The target was a Streptomyces protein containing a proteinase inhibitor I42 (chagasin) domain.

Target sequence: MLGRTLLALTALTTALVIPSAAPDADAAVLATTSLTNTSHGRTLNLPTGDQISVRLRPIQGNGEKWTWSTPVVSSADVLTRTEGHETPDGGATADIRVDGPGQSDITAQRTCTSTRPQHRCRHLTFQWRVTVNAH

Starting minibinder: QFYYLEGGRAYLNEEEFNEEEAYFQFLEIQQAIREYYEREYEEYGRISYEEYLRRVERLDDAFDELGEEYDENPENPLEILRDFLERYFQ

Predicted complex (target, then binder):
Amino acid sequence: MLGRTLLALTALTTALVIPSAAPDADAAVLATTSLTNTSHGRTLNLPTGDQISVRLRPIQGNGEKWTWSTPVVSSADVLTRTEGHETPDGGATADIRVDGPGQSDITAQRTCTSTRPQHRCRHLTFQWRVTVNAH
Amino acid sequence: QFYYLEGGRAYLNEEEFNEEEAYFQFLEIQQAIREYYEREYEEYGRISYEEYLRRVERLDDAFDELGEEYDENPENPLEILRDFLERYFQ
């Protein structure tokens, strides 16, 4: 801590209040990030004002069909889900807006049903999760 | 996309493979190959219904074994998938 900093800090504080940084934020506010099945486990770093589009497809294979619940957010202060629903084919969709700084998860559950008489699902449910760090 | 089909054979784009989604990515490839066999029968008439059923049975049995191998040894799913595809399409 420099005692002389009080004089320089006052001048620098005044200069920081004139900041050219504010005018350049508008381009980032319109970005949309698309999330899909394979986005699971990602961490995003997004500015306030960005949009997130979640589109989860049902998966069928090996005598199993996996269907989705509608994505939810863990911190409403950080993320707002503006739209969300399950699709008729067993997928799910959500539109989410980044509303404030902080951290929030986006989560969805997937659930297995058997499509073959002798097959059991290897796992009954499996969570999908993406973490958003908003600034 | 972590895979593509060419002539009914699956190839990996390994940079797009998500190891945390491994089991579901196995199911995606299986479904893609099944749909290829279905088109060969229904759309193109290149194989009989009986041959289609045989191919689907082989496909499903092979992918069931892949799922078991992954359950027993989940730490290297990309290596497991790579080796499996090599054997399946040999």
């Amino acid at each position: 801590m420099l005692g002389r900093t009080l004089l320089a800090l006052t001048a620098l504080t005044t200069a920081l209040v004139i900041p050219s940084a504010a005018p350049d934020a508008d381009a980032a506010v319109l970005a949309t990030t698309s999330l899909t099945n394979t986005s699971h486990g990602r961490t995003l770093n997004l500015p306030t004002g960005d949009q997130i589009s979640v589109r989860l497809r049902p998966i069928q294979g090996n005598g199993e069909k996996w269907t989705w619940s509608t994505p939810v957010v863990s911190s409403a202060d950080v993320l707002t889900r503006t739209e969300g629903h399950e699709t008729p084919d067993g997928g799910a969709t959500a539109d989410i807006r980044v509303d404030g700084p902080g951290q929030s998860d986006i989560t969805a559950q997937r659930t297995c049903t058997s499509t073959r008489p002798q097959h059991r699902c290897r796992h009954l449910t499996f969570q999908w999760r993406v973490t958003v760090n908003a600034h | 996309q972590f895979y593509y089909l060419e002539g009914g054979r699956a190839y990996l784009n390994e940079e797009e493979f998500n190891e945390e989604e491994a089991y579901f990515q196995f199911l995606e490839i299986q479904q893609a190959i099944r749909e290829y066999y279905e088109r060969e029968y229904e759309e193109y008439g290149r194989i009989s219904y009986e041959e289609y059923l045989r191919r689907v049975e082989r496909l499903d049995d092979a992918f069931d074994e892949l799922g078991e191998e992954y359950d027993e040894n989940p730490e290297n799913p990309l290596e497991i998938l790579r080796d499996f595809l090599e054997r399946y399409f040999q």

All structures and outcomes described here were computed predictions, and none was measured in a laboratory.

## Variant 1: position 21

The binder received asparagine in place of Glu21, a loop residue that lay against target His40 and formed a salt bridge with target Arg110. Predicted affinity decreased, and the starting design remained the template. The variant could not be placed on the target with confidence, so loss of the charge pair was only a possible cause.

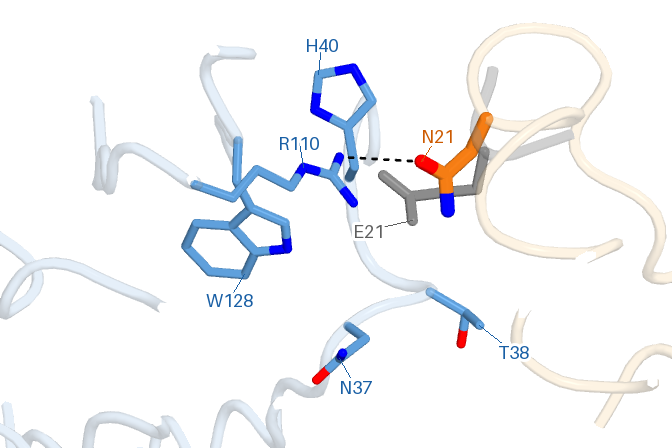
Asparagine (orange) in place of Glu21 (gray), with target residues including His40 and Arg110 in blue. Throughout, dashed lines are the polar contacts of just the one model drawn; the discussion ignores those that don't recur across predictions.

## Variant 2: positions 20 and 30

Serine was put in place of Glu20, which grazed target His40 and Gly41, and threonine in place of Gln30, which contacted target Gly61 and Asn62 and hydrogen-bonded to the latter's backbone. The pair gave a predicted gain and entered the template. Ser20 bonded to the target backbone at His40 and Thr30 to target Asn62, although binder Glu28 lost its salt bridge to target Arg57. A short hydroxyl side chain may have suited the close approach of the two loops, but neither change was tested alone.

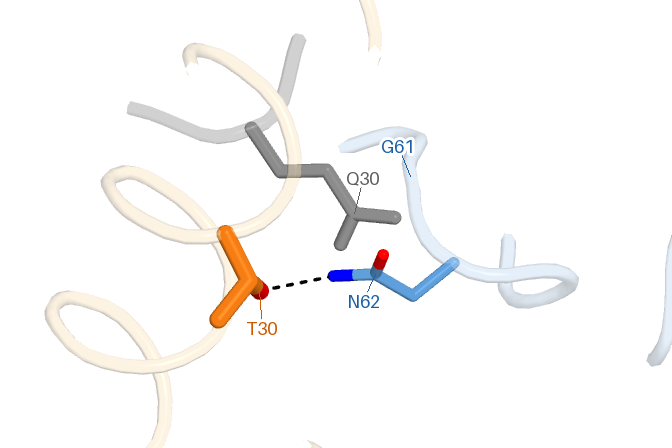
Threonine in place of Gln30, beside target Gly61 and Asn62.

## Variant 3: positions 20 and 21

Glutamate returned in place of Ser20, the partner of the target's His40 backbone, with asparagine in place of Glu21, which touched target Asn37, Thr38 and His40 and paired with Arg110. A predicted loss followed, and the template stood. Glu20 made only glancing contact, while Asn21 kept just the packing against target His40. Removing two polar links from one loop probably loosened it.

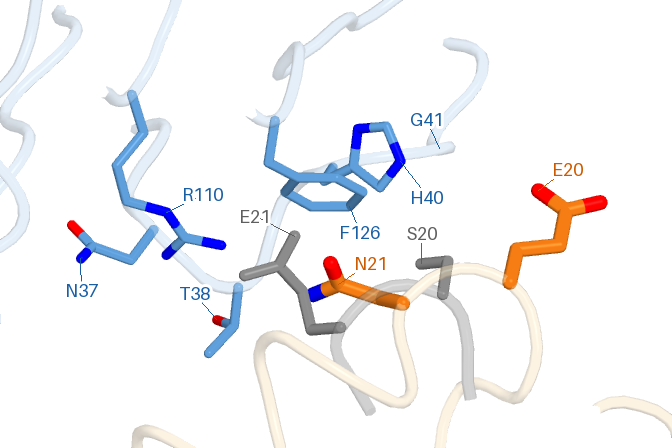
Glutamate in place of Ser20 and asparagine in place of Glu21, near target His40, Gly41 and Arg110.

## Variant 4: positions 30, 32 and 67

This variant had glutamine in place of Thr30, aspartate in place of Ala32 and tyrosine in place of Gly67. Thr30 had bonded to target Asn62, Ala32 had lacked a stable partner, and Gly67 had grazed target Arg122. Predicted affinity increased, making this the template. The binder shifted, with Asp32 forming a salt bridge to target Arg57 and Tyr67 resting on target Asn62, which Gln30 only brushed. The added charge pair and aromatic surface plausibly outweighed the lost threonine bond, though their contributions could not be separated.

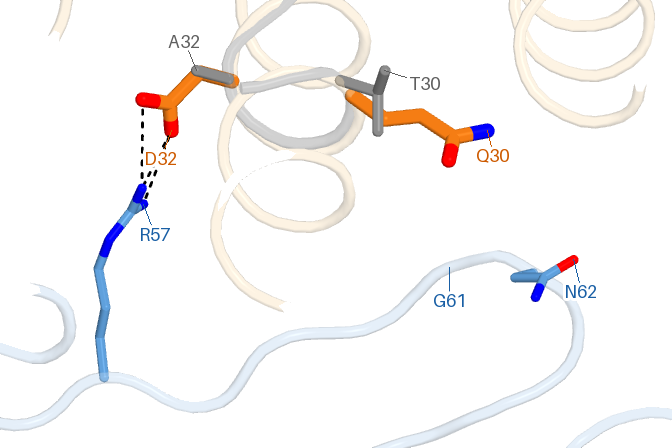
Glutamine in place of Thr30 and aspartate in place of Ala32, near target Arg57, Gly61 and Asn62, with the old binder superimposed on the new pose.

## Variant 5: positions 2, 21 and 34

Arginine was introduced in place of both Phe2 and Glu21, and alanine in place of Arg34. The old residues had respectively engaged the target at Thr38, at His40 and Arg110, and at the Gln60 backbone. The predicted loss was large, and the changes were dropped. No reliable binding arrangement emerged. Repulsion between binder Arg21 and target Arg110 was one possible cause, and removal of the bond to the Gln60 backbone another.

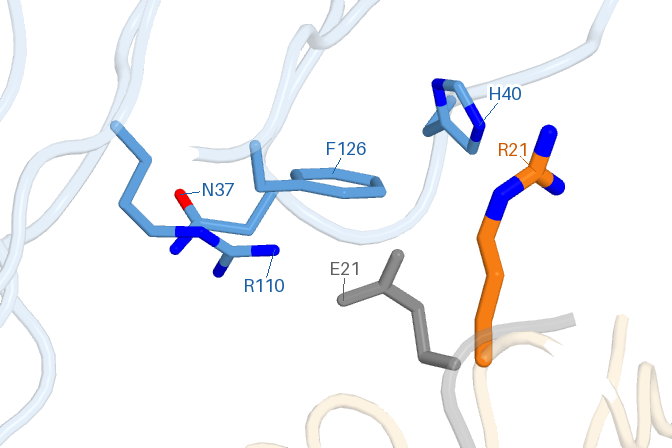
Arginine in place of Glu21, with target Asn37, His40, Arg110 and Phe126.

## Variant 6: position 3

Alanine stood in place of Tyr3, a strand residue that scarcely reached target Arg57. Predicted affinity was essentially unchanged, and the template was kept. Ala3 had no lasting contact, and binder Phe2 came away from target Thr38, suggesting that neither ring contributed much to the interface.

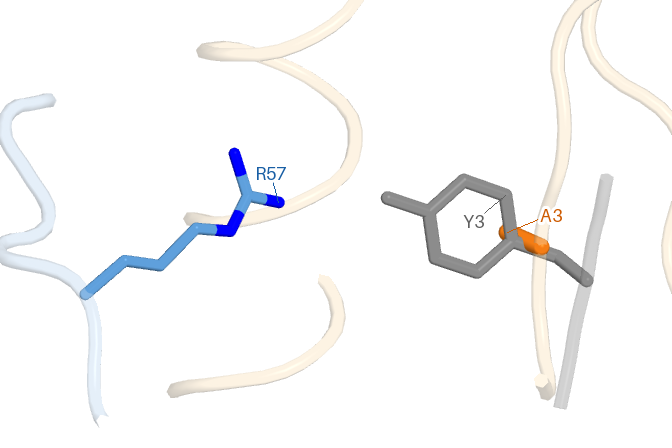
Alanine in place of Tyr3, near target Arg57.

## Variant 7: positions 27, 34 and 67

The changes were valine in place of Leu27, glutamate in place of Arg34 and tryptophan in place of Tyr67. On the target, the leucine had covered Ile59 and Gly61, the arginine had bonded to the Gln60 backbone, and the tyrosine had met Asn62. Predicted affinity decreased sharply, so the template stayed. Val27 and Trp67 kept the old partners, Trp67 added target Arg122, and Glu34 paired with target Arg116. These additions apparently failed to offset other costs, perhaps the missing backbone bond or valine's shorter reach.

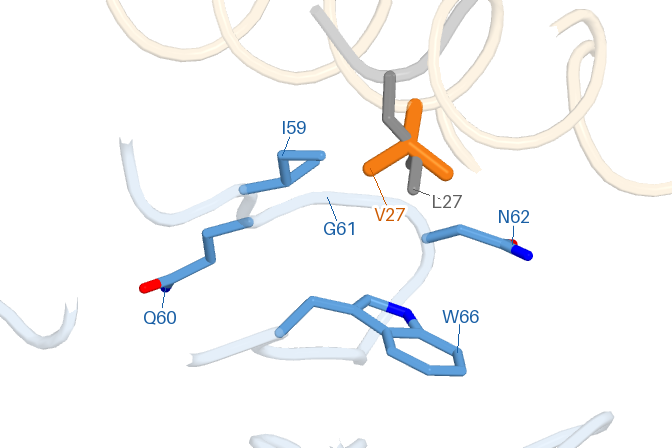
Valine in place of Leu27, among target residues including Ile59, Gly61 and Trp66.

## Variant 8: position 64

Phenylalanine was tried in place of Asp64, which lightly touched target Asn62 and Arg116 from the second helix. It brought a predicted loss and was not retained. The ring merely skimmed target Asn62, so a large hydrophobic group was probably left at a polar rim with little to bury it.

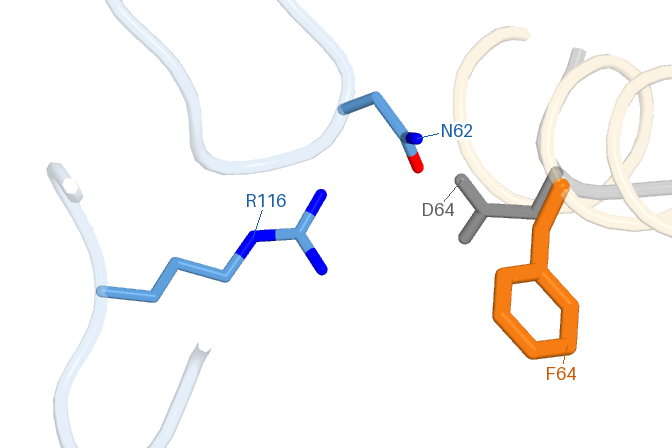
Phenylalanine in place of Asp64, near target Asn62 and Arg116.

## Variant 9: positions 1, 64 and 70

Lysine in place of Gln1 accompanied asparagine in place of Asp64 and glutamate in place of Tyr70. The original side chains had only grazed the target, respectively at Thr38, at Asn62 and Arg116, and at Arg122. The result was a predicted loss, leaving the template as it was. Glu70 gained a salt bridge to target Arg122, while Lys1 and Asn64 made little or no contact. These contacts did not explain the decline.

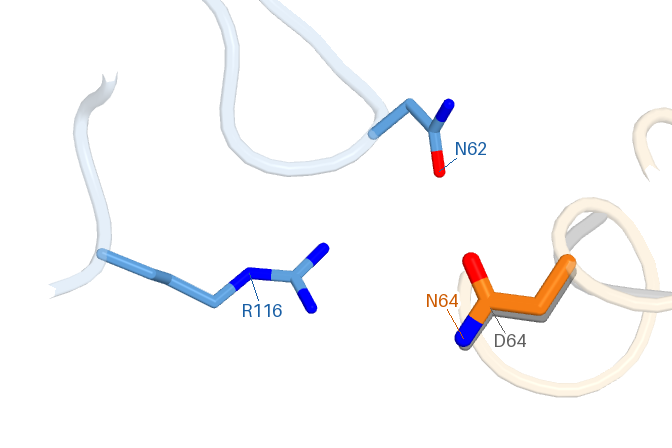
Asparagine in place of Asp64, near target Asn62 and Arg116.

## Variant 10: position 34

The sole change was phenylalanine in place of Arg34, the first-helix residue bonded to the target's Gln60 backbone. A large predicted loss resulted, and arginine was kept. Phe34 found no stable partner, the binder shifted, and its Gln31 lost a bond to the target backbone at Pro58. A phenyl ring cannot replace arginine as a hydrogen-bond donor, so Arg34 probably helped hold the helix in register. Its removal may also have contributed to the losses in variants 5 and 7.

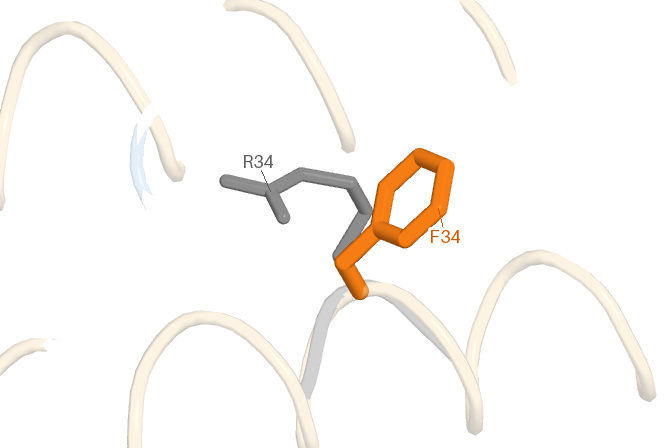
Phenylalanine in place of Arg34, with the old binder superimposed on the new pose.

## Variant 11: position 64

Serine went in place of Asp64, at the fringe of target Asn62 and Arg116. Predicted affinity held about level, and the template was unaltered. Ser64 made no persistent contact. Beside the phenylalanine result, this suggested that the charge was dispensable and that a small polar group was easier to accommodate than a bulky nonpolar one.

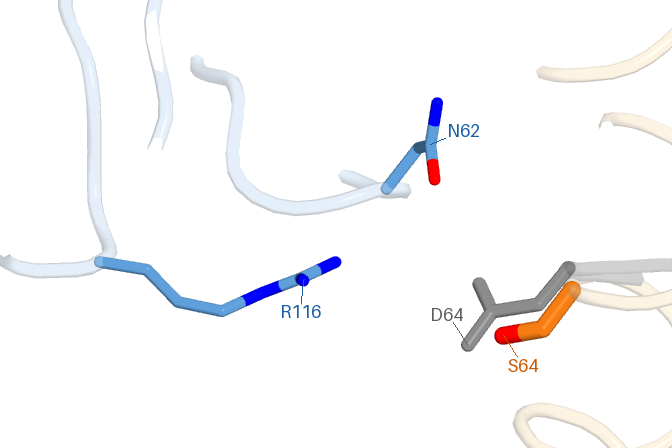
Serine in place of Asp64, near target Asn62 and Arg116.

## Variant 12: position 21

The template from variant 4 received asparagine in place of Glu21, which still lay against target His40 and paired with target Arg110. Predicted affinity increased, and the change was carried forward. Asn21 preserved the packing and hydrogen-bonded to the arginine, while binder Gln1 and Glu28 gained bonds to target Thr38 and Asn37, respectively.

The same change had given a predicted loss in variant 1 and been part of another in variant 3. The intervening changes and shift in pose may have allowed the shorter amide to reach target Arg110 while neighboring groups settled closer.

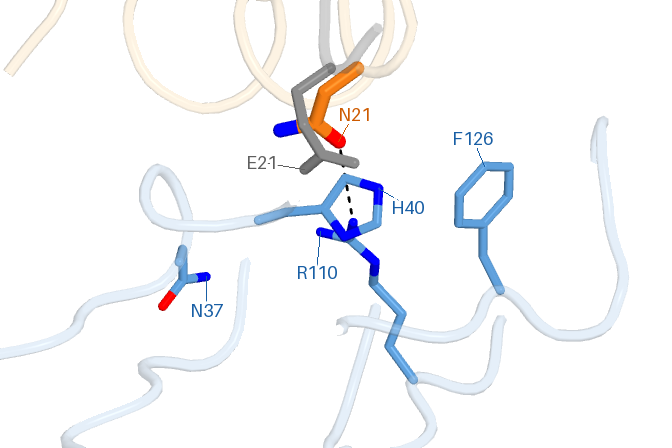
Asparagine in place of Glu21, with target Asn37, His40, Arg110 and Phe126.

## Variant 13: position 71

Glycine was set in place of Asp71, which formed a salt bridge from the second helix to target Arg122. There was no clear predicted gain or loss, and aspartate stayed in the template. Both the bridge and the packing of binder Tyr23 against that arginine disappeared. The pair was probably worth little, as is common where water competes for charged groups.

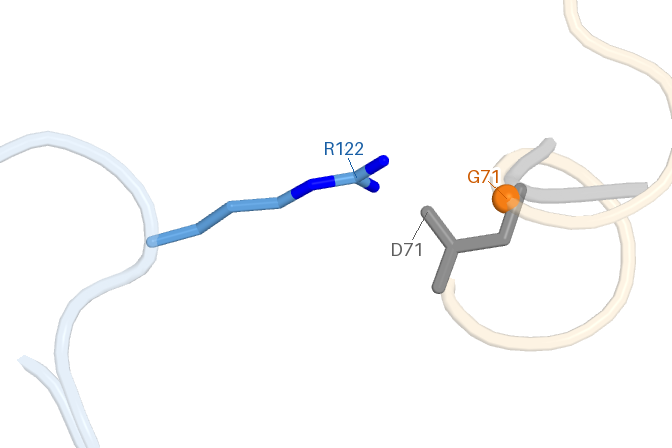
Glycine in place of Asp71, near target Arg122.

## Variant 14: position 35

Tryptophan was put in place of Glu35, a first-helix salt-bridge partner of target Arg57. Predicted affinity decreased, and the change was discarded. The indole lay against the same arginine, but this packing seemed a poor substitute for a complementary charge.

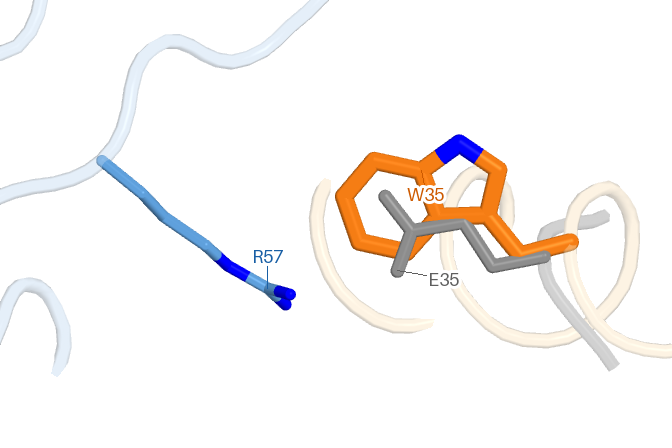
Tryptophan in place of Glu35, beside target Arg57.

## Variant 15: positions 44, 54 and 87

This variant combined arginine in place of Tyr44, glutamate in place of Arg54 and aspartate in place of Arg87, one in each helix and none in sustained contact with the target. Predicted affinity remained much the same, and the template was retained. The new side chains also stayed clear of the target, which likely accounted for the neutral result.

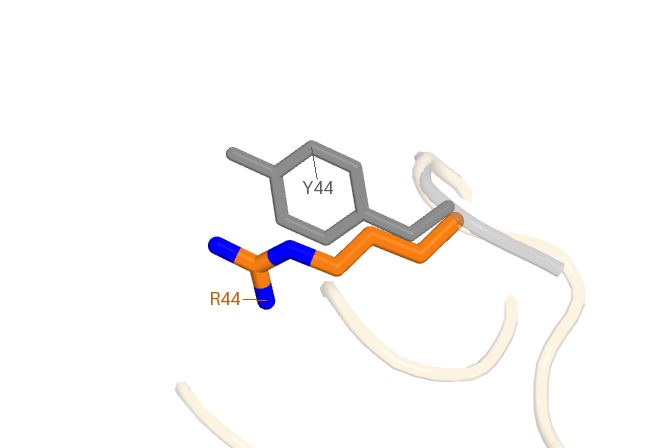
Arginine in place of Tyr44, with no target residue near enough to show.

## Variant 16: positions 21, 34 and 71

Tyrosine in place of Asn21 came with glutamine in place of Arg34 and threonine in place of Asp71. Their former target partners were, in turn, His40 and Arg110, the Gln60 backbone, and Arg122. The variant showed a large predicted loss and was set aside. Tyr21 kept both partners and added target Phe126 and the Asn37 backbone, and Thr71 hydrogen-bonded to target Arg122, but Gln34 held no stable contact. Variant 10 made the missing arginine the leading suspect, without clearing the other changes.

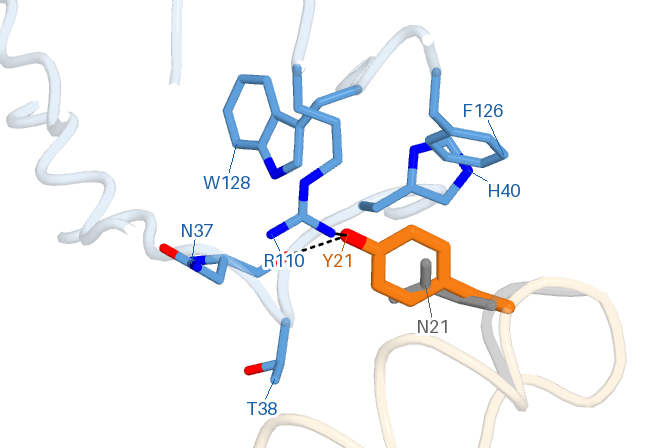
Tyrosine in place of Asn21, among target residues including Asn37, His40, Arg110 and Phe126.

## Variant 17: positions 55 and 67

Aspartate was introduced in place of Arg55, which had no regular target partner, and phenylalanine in place of Tyr67, which rested on target Asn62. Predicted affinity hardly moved, and neither change was adopted. Asp55 remained out of contact, and Phe67 preserved the packing, suggesting that the tyrosine hydroxyl was unnecessary.

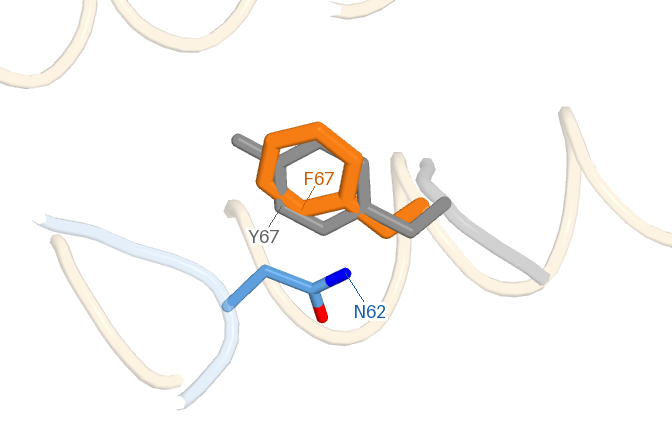
Phenylalanine in place of Tyr67, against target Asn62.

## The highest-ranked design

Variant 12 ranked highest, with a confidently modelled interface and a large predicted gain over the start. It carried serine in place of Glu20, asparagine in place of Glu21, aspartate in place of Ala32 and tyrosine in place of Gly67.

Its sequence: QFYYLEGGRAYLNEEEFNESNAYFQFLEIQQDIREYYEREYEEYGRISYEEYLRRVERLDDAFDELYEEYDENPENPLEILRDFLERYFQ

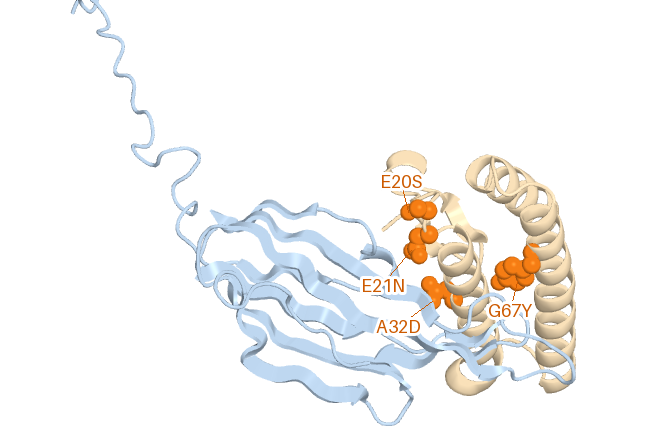
The whole complex, with the target in pale blue, the binder in pale orange and side chains that differ from the start as orange spheres.

## What the predictions favored

The predictions favored a first helix secured along target residues 57 to 62. Arginine at binder position 34, bonded to the target's Gln60 backbone, had the strongest support, since every variant lacking it showed a large predicted loss. Acidic residues at binder positions 32 and 35 complemented target Arg57, although only position 35 was tested alone. Leu27 supplied nonpolar contact with target Ile59 and Gly61. Binder Tyr23, Phe24, Glu28 and Gln31 added aromatic packing and polar bonds but were never varied.

In the binder's loop, short polar side chains were preferred at positions 20 and 21, although serine was never tested alone and asparagine helped only in the later template. On the second helix, tyrosine or phenylalanine served about equally at position 67, and the charges at 64 and 71 were individually expendable.

The predictions disfavored aromatic replacements for the binder's polar residues at 34, 35 and 64, and possibly a positive charge at 21, facing target Arg110. Added contacts elsewhere never made up the predicted loss in a variant that gave up Arg34.